# A two-helix minibinder against an actinomycete sugar phosphate isomerase

The starting design, a 66-residue minibinder, laid two helices against a largely helical, acidic face of a sugar phosphate isomerase from Actinomycetes. All structures and outcomes described here are predictions, with no affinity measurements behind them.

Target: MLLWDQELAPVREELPAIPAPQRLALAMAAMEWTRDAMGRIETPEVRDYLDRALTAGRDAVSAGRDRIELSDETLDEYEDVLDLADEPGASHLLSAVLACADAPEGLTGEVLYGVLSFCYEGLLDRAELPEWTVEAERANARCVETIAVQKRLVQDALTPAGGSG

Starting design: QRPSEKERIKTFRKFLMLLAFRGYRVQKELKDVDDDDDEEVIAIRAALLKLWLEVYRELRDLVTED

The predicted pose of the binder on its target:
């Protein structure tokens, strides 16, 4: 059990209250933040793939859709790109993208929870902690920051504009 | 001799990602067909996606149980 599981468990039950297009927008915000927080992905094929997939996700959000639509060209490349995704965290972002594209009922609360989990684990892998314990995660500024960002994204999606602060 | 538990989990994770990808490809190819078939494919893909997310977290927890 990770620190993330303890901290996000209460949030899990709130996710279905967010409308599906807004769940996709939230997933996109989390994945984009996570990619930026990881720093530069050095393998060009992986980096370029993620940029194209996240662009497709932004297009889906702008169109009011509830999942990512990947082009045939992007799909044809996925297996080869996954094989090259050896850098810490890269395969986690690829998994998050696929979960958003392979969401047959739209981005449900459970799929969104899984996307957030992949984002956190990607950053956890990138952090190269000596061990994956709750104590080590709590001591790591990136782990704590990621949990806070994800909680804020969910709170913002649940809160009407103009709420009191 | 044996791959580390972390390496076995990484290999199994990539295998689950490929299974999810194949499910996605099947549905995309079937979208040009009758919508009645979409309900059965949708249910299978939804079950596989749920299974992928659950099994992955269970395997991750096994790696962290030392």
């Amino acid at each position: 059990m990770l620190l993330w599981d303890q901290e996000l468990a209460p949030v899990r039950e709130e996710l279905p209250a967010i409308p599906a297009p807004q769940r996709l927008a939230l997933a996109m915000a989390a994945m984009e933040w996570t990619r930026d927080a990881m720093g530069r992905i050095e393998t060009p094929e992986v980096r370029d793939y993620l940029d194209r997939a996240l662009t497709a996700g932004r297009d889906a959000v702008s169109a009011g859709r509830d999942r990512i639509e990947l082009s045939d060209e992007t799909l044809d490349e996925y297996e080869d790109v996954l094989d090259l995704a050896d850098e810490p965290g890269a395969s986690h972002l690829l998994s998050a993208v696929l979960a958003c594209a392979d969401a047959p009922e739209g981005l449900t609360g459970e799929v969104l929870y899984g996307v957030l989990s992949f984002c956190y684990e990607g950053l956890l892998d990138r952090a190269e902690l000596p061990e994956w314990t709750v104590e080590a995660e709590r001591a790591n500024a990136r782990c704590v920051e990621t949990i806070a960002v994800q909680k804020r994204l969910v709170q913002d999606a649940l809160t009407p504009a103009g709420g009191s602060g | 001799q044996r791959p580390s538990e972390k390496e076995r989990i990484k290999t199994f994770r990539k295998f689950l990602m490929l299974l999810a990808f194949r499910g996605y490809r099947v549905q995309k190819e079937l979208k040009d067909v009758d919508d009645d078939d979409d309900e059965e494919v949708i249910a299978i893909r939804a079950a596989l996606l749920k299974l992928w997310l659950e099994v992955y977290r269970e395997l991750r927890d096994l790696v962290t149980e030392d």

On the binder's first helix, Met17, Leu18 and Phe21 gathered around target Leu82, while Lys14, Arg25 and Lys28 paired with aspartates. On the second, binder Trp52, Leu53 and Tyr56 covered target Phe118, flanked by salt bridges from binder Arg45 and Arg60. Each mutant was made from, and compared with, the best design so far. Mutations always refer to the binder.

## The first helix

Phe12→Val shrank a side chain that had no steady contact with the target. The modelled interface was essentially unchanged, and the mutation was set aside. Valine made no contact either, suggesting that the ring contributed little in this pose.

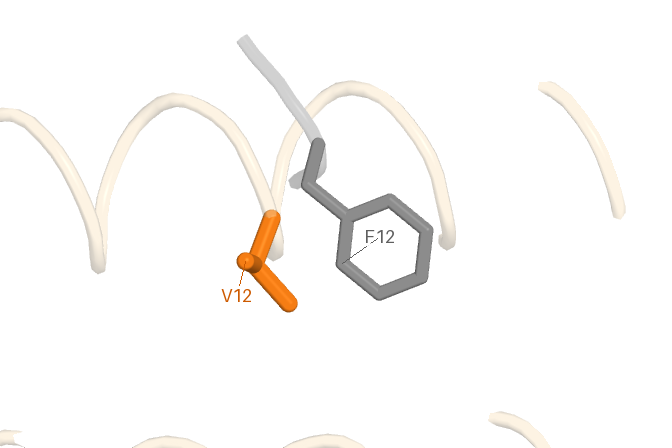
Phe12→Val, with the old side chain gray and the new one orange; target residues, blue in these close-ups, are too distant to appear. These views use one predicted model apiece and draw its polar contacts as dashes; the description keeps to bonds found in a majority of the models.

The next mutant combined Lys10→Thr, at a residue grazing target Asp86, with Lys31→Arg, at one lacking a steady partner. Again the modelled interface held level, and the starting design stayed. Thr10 made no lasting contact, and Arg31 lay near the like charge of target Arg67. A hydrogen bond from binder Asp61 to the backbone of target Met1 disappeared without evident cost.

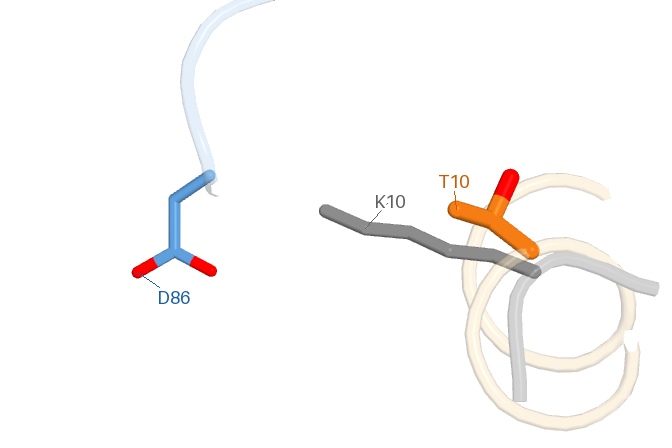
Lys10→Thr beside target Asp86.

Glu5→Gln was paired with Met17→Lys. The glutamate had no steady contact, whereas the methionine lay against target Leu82, Ser91 and Ser95. The modelled interface improved greatly, making this the best design so far. In a shifted pose, Gln5 met target Glu131 and Trp132, hydrogen-bonding to the latter's backbone. Lys17 bonded to the backbones of target Leu82 and Asp83 and took over the salt bridge to Asp86 from binder Lys14. Binder Leu16 now reached target Ser91 and His92. Lysine suits a helix end, with its exposed carbonyls, but neither mutation was tested alone.

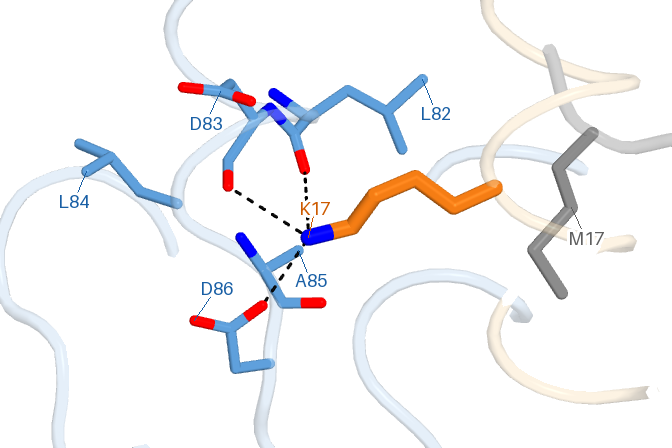
Met17→Lys near target Leu82, Asp83 and Asp86, with the old binder laid onto the new pose.

## The flanks and the hydrophobic centre

Arg45→Ile and Arg60→His altered both flanks of the second helix. Arg45 had paired with target Asp102 and rested on Pro104; Arg60 had touched target Leu2 and paired with Asp5 and Glu121. The modelled interface deteriorated sharply, and no reliable pose emerged. Losing long, positive side chains from an acidic surface is a plausible cause, although their separate shares are unknown.

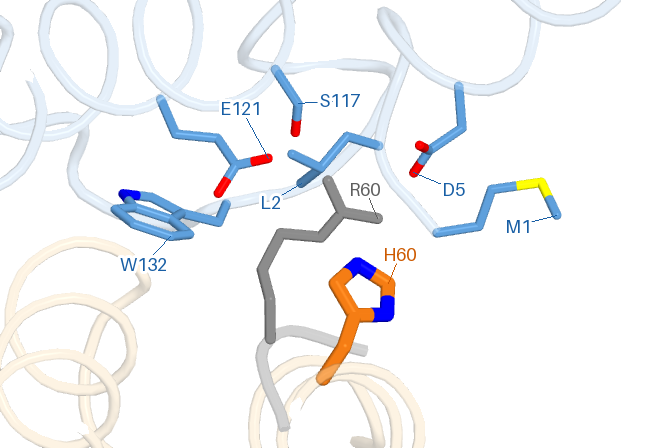
Arg60→His near target Leu2, Asp5 and Glu121, with the mutant laid onto the earlier pose.

Gln5→Met replaced the residue touching target Glu131 and Trp132, while Ala46→Leu enlarged one lying against target Glu105. This pair made the modelled interface deteriorate and was dropped. Met5 retained only the Glu131 contact, and Leu46 rested on target Pro104. The lost hydrogen bond to Trp132 or the extra bulk at position 46 could have been responsible.

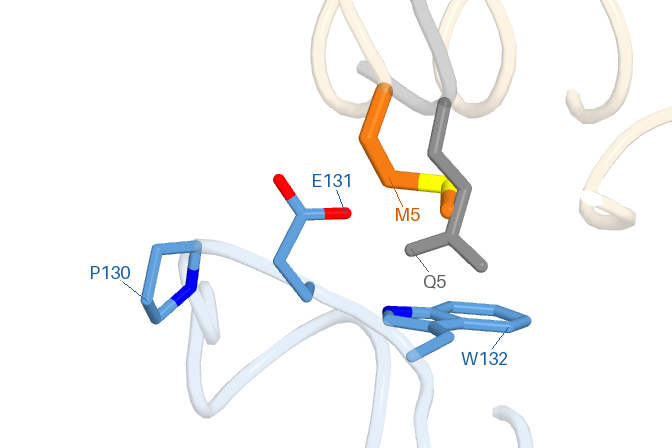
Gln5→Met beside target Pro130, Glu131 and Trp132.

Leu53→Lys put a charge where leucine had nestled against target Val111 and Phe118. A severe deterioration of the modelled interface followed, leaving the binder without a dependable placement. Burying a charged group is costly, and this patch probably required a nonpolar partner despite the target's overall acidity.

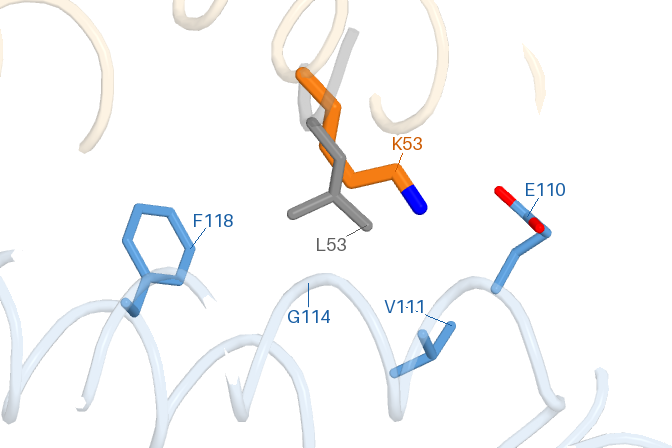
Leu53→Lys among target Glu110, Val111, Gly114 and Phe118.

Ala20→Thr enlarged a residue that had touched target Leu82 since the pose shifted. The modelled interface improved, and the mutation was carried forward. Thr20 fitted against target Tyr78, Leu82 and Ser95 and hydrogen-bonded to the serine, its methyl and hydroxyl apparently suiting this partly polar site. Meanwhile, binder Arg45 exchanged its salt bridge with target Asp102 for a bond to that residue's backbone.

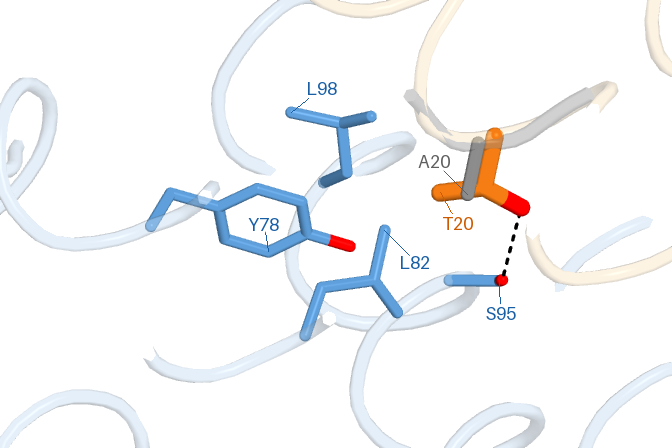
Ala20→Thr among target Tyr78, Leu82, Ser95 and Leu98.

Arg13→Met and Leu49→Gly came together. The arginine had formed a salt bridge with target Asp125, and the leucine had covered target Ala99, Ala103 and Val111. Here the modelled interface deteriorated markedly. Met13 lay against target His92 and Trp132, while Gly49 had no stable contact. The mutant gave up both a charge pair and nonpolar packing, and glycine may also have loosened the helix, so no single cause could be assigned.

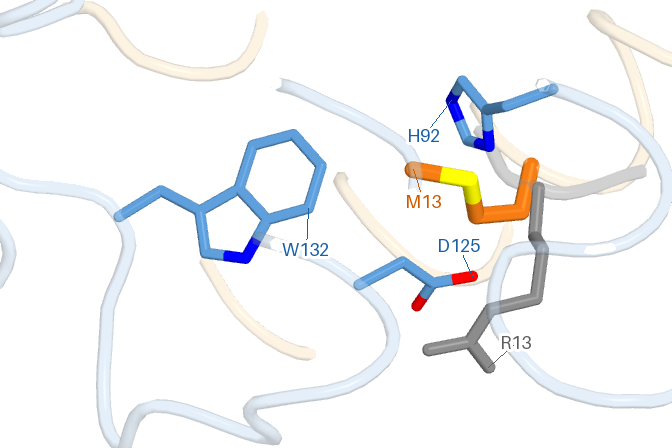
Arg13→Met near target His92, Asp125 and Trp132.

## The acidic patches around target Glu79 and Asp102

Phe21→Pro removed a ring lying across target Glu79, Leu82 and Asp83. The modelled interface deteriorated, and phenylalanine stayed. Pro21 touched target Leu98 instead, and binder Thr20 lost its hydrogen bond to target Ser95. New polar contacts, including one between binder Arg22 and target Glu79, did not compensate. Proline lacks the backbone hydrogen that a helix needs and probably disturbed this stretch.

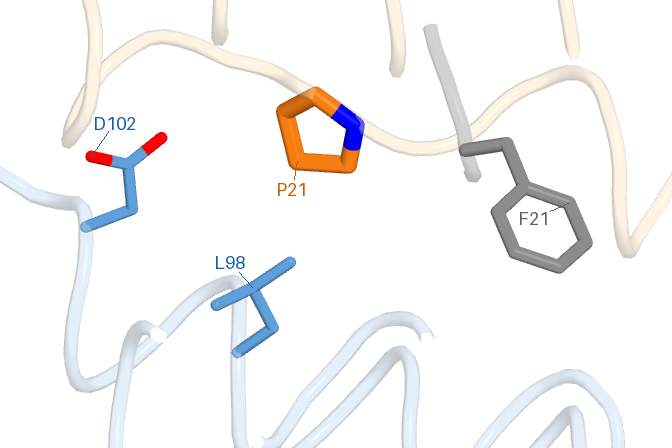
Phe21→Pro with target Leu98 and Asp102, the old binder laid onto the new pose.

Arg45→Leu changed only the residue that bonded to the backbone of target Asp102 and leaned on Pro104. That was enough for the modelled interface to deteriorate steeply. Leucine kept the proline contact but could not form the hydrogen bond, and binder Lys31 also lost its salt bridge to Asp102. Nonpolar packing alone seemed insufficient here, consistent with the earlier mutant containing Ile45.

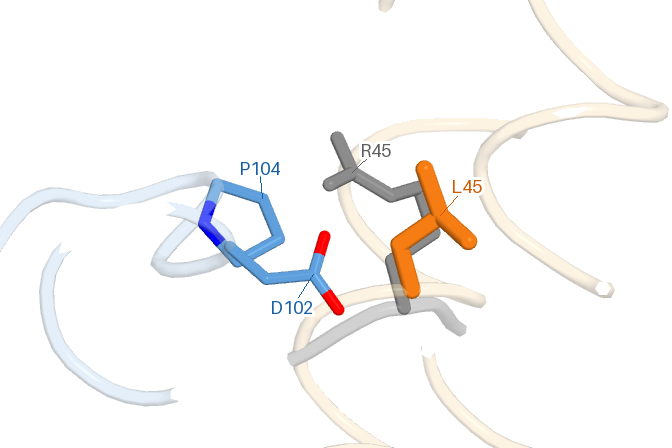
Arg45→Leu beside target Asp102 and Pro104.

Phe12→Val returned alongside Phe21→Arg. By now Phe12 touched target Trp132, while Phe21 still lay over target Glu79, Leu82 and Asp83. The modelled interface improved substantially, and both mutations entered the best design so far. Val12 preserved the tryptophan contact, and Arg21 formed salt bridges with Glu79 and Asp83. Binder Leu16 also reached target Phe118, although binder Gln5 let go of Trp132. Charge pairing at position 21 is the likelier explanation, since valine alone had been neutral, albeit in the earlier pose.

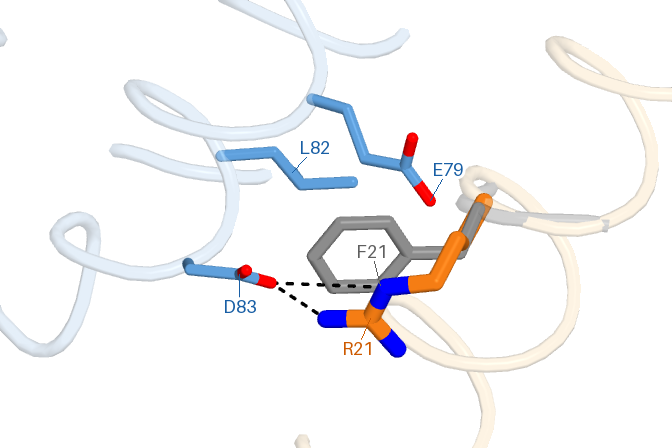
Phe21→Arg facing target Glu79, Leu82 and Asp83.

## The binder's C-terminal end

Glu54→Phe and Asp61→Trp exchanged acids for aromatics. Glu54 had sat near target Glu110; Asp61 had sat near target Asp5 and again bonded to the backbone of Met1. Although both like-charge pairings were removed, the modelled interface deteriorated heavily. Neither ring found a steady partner, and contacts of binder Val12, Arg13 and Leu16 were lost. The mutations apparently added exposed hydrophobic bulk, but the contacts do not explain the distant losses.

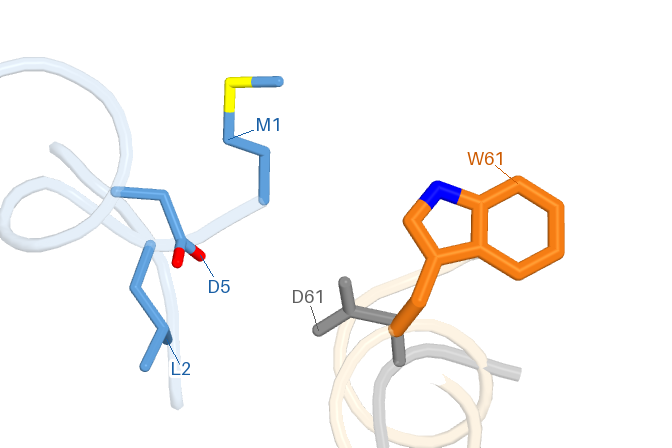
Asp61→Trp near target Met1, Leu2 and Asp5.

Asp61→Asn neutralised the same aspartate, while Thr64→Val replaced a residue that just brushed target Trp132. The modelled interface scarcely changed, and neither was retained. Val64 settled against the tryptophan, whereas Asn61 only skimmed target Met1, Leu2 and Asp5. Better packing and reduced repulsion may have offset the lost hydrogen bond.

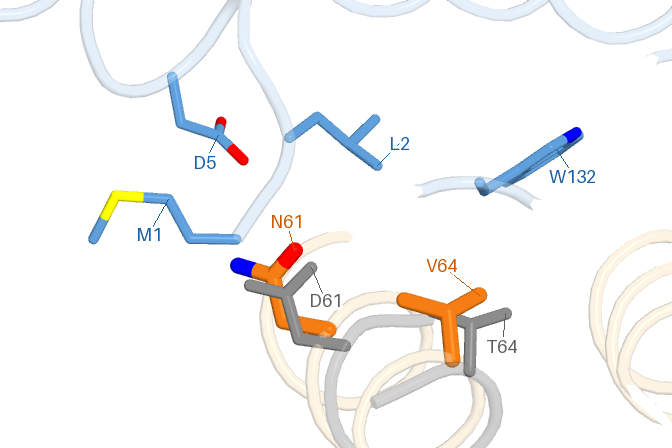
Asp61→Asn and Thr64→Val near target Met1, Leu2, Asp5 and Trp132.

Thr64→Ala trimmed that same light contact with target Trp132. This time the modelled interface deteriorated. Alanine still grazed the ring, and binder Asp61 lost its bond to target Met1, though that bond had seemed dispensable before. A branched side chain such as threonine or valine may help here, but the contacts offer no firm explanation.

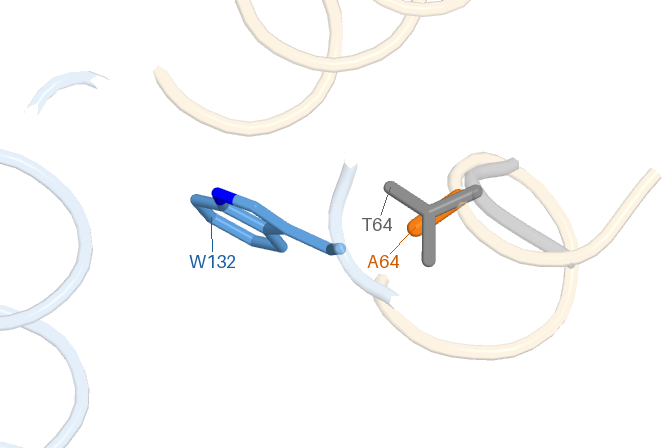
Thr64→Ala beside target Trp132.

## The rim of the interface

Ile42→Lys altered a residue in glancing contact with target Pro104 and Glu105, and Glu65→Asp shortened one bonded to the backbone of target Met1. The modelled interface remained about the same, so neither was adopted. Lys42 packed against both neighbours without forming a salt bridge, and Asp65 kept the hydrogen bond. Both positions appeared tolerant of these changes.

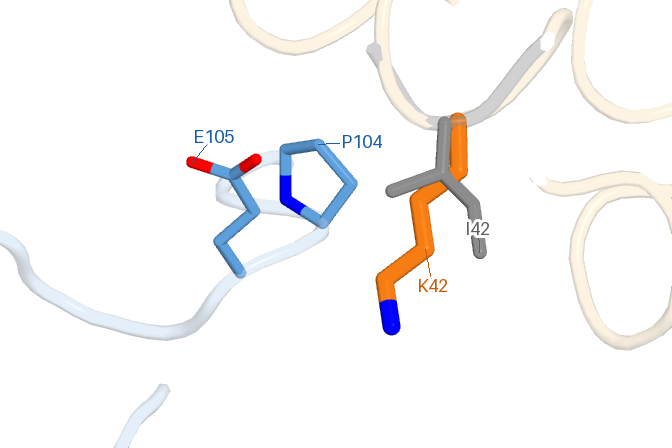
Ile42→Lys beside target Pro104 and Glu105.

Gly23→Asn added a side chain where there had been no steady contact. It left the modelled interface much as before, and glycine stayed. Asn23 only just reached target Leu98, probably too slightly to matter, while binder Leu49 lost touch with target Val111.

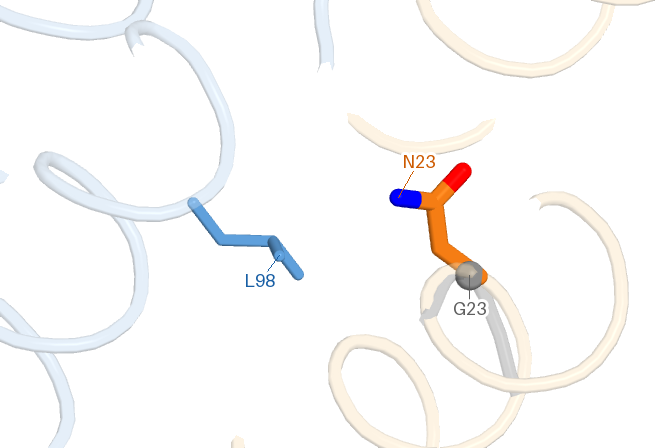
Gly23→Asn near target Leu98.

Ile42→Lys, again at the edge of target Pro104 and Glu105, was combined with Arg57→Gly. Arg57 had rested on target Tyr113, close to the like charge of target Arg12. The modelled interface deteriorated drastically, and no trustworthy pose remained. Because Lys42 had been tolerated before, suspicion fell on Gly57, which would remove the tyrosine contact and could destabilise the helix, though it was never tested alone.

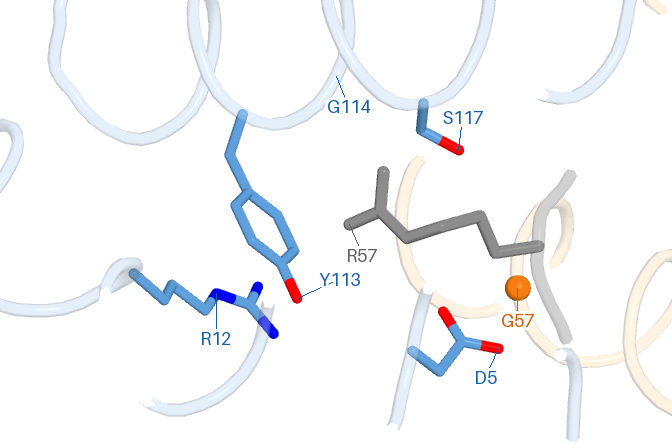
Arg57→Gly near target Arg12, Tyr113, Gly114 and Ser117.

## What the target wants from a binder

The best design overall carried Glu5→Gln, Phe12→Val, Met17→Lys, Ala20→Thr and Phe21→Arg, all on the first helix. Its modelled interface was confidently predicted and greatly improved over the start.

Final design: QRPSQKERIKTVRKFLKLLTRRGYRVQKELKDVDDDDDEEVIAIRAALLKLWLEVYRELRDLVTED

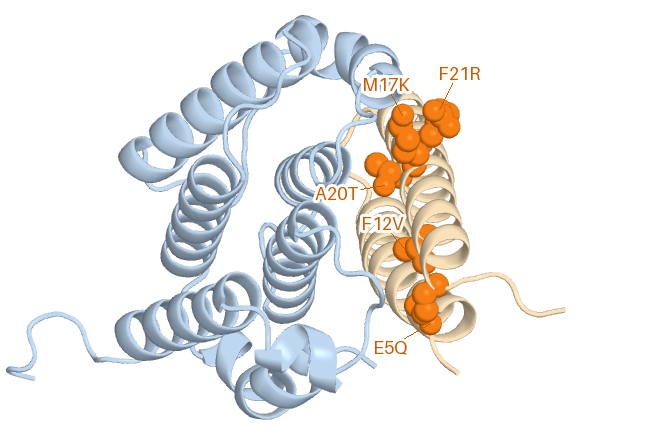
The final complex, with the target pale blue, the binder pale orange and the side chains that differ from the start as orange spheres.

The predictions favor a hydrophobic centre ringed by positive charge. Binder Leu16, Leu49, Trp52, Leu53 and Tyr56 covered the region around target Val111 and Phe118, with Leu53 the most directly tested. Beside them, position 20 suited a small side chain able to pack against target Leu82 and hydrogen-bond to Ser95.

Around this centre, the predictions favor long basic residues: binder Lys17 at target Asp86 and the adjoining carbonyls, Arg21 at Glu79 and Asp83, and Arg45 at Asp102. They also support keeping binder Arg13 against target Asp125, Arg57 against Tyr113, and Arg60 against Asp5 and Glu121, although these were changed only in paired mutations.

The changes to avoid, on this computed evidence, are a charge at binder position 53, an aliphatic residue at 45, alanine at 64, and proline or glycine replacing helical contact residues. Adding large aromatics at 54 and 61 together also fared poorly, so a nearby like charge was not by itself a reason to replace a residue.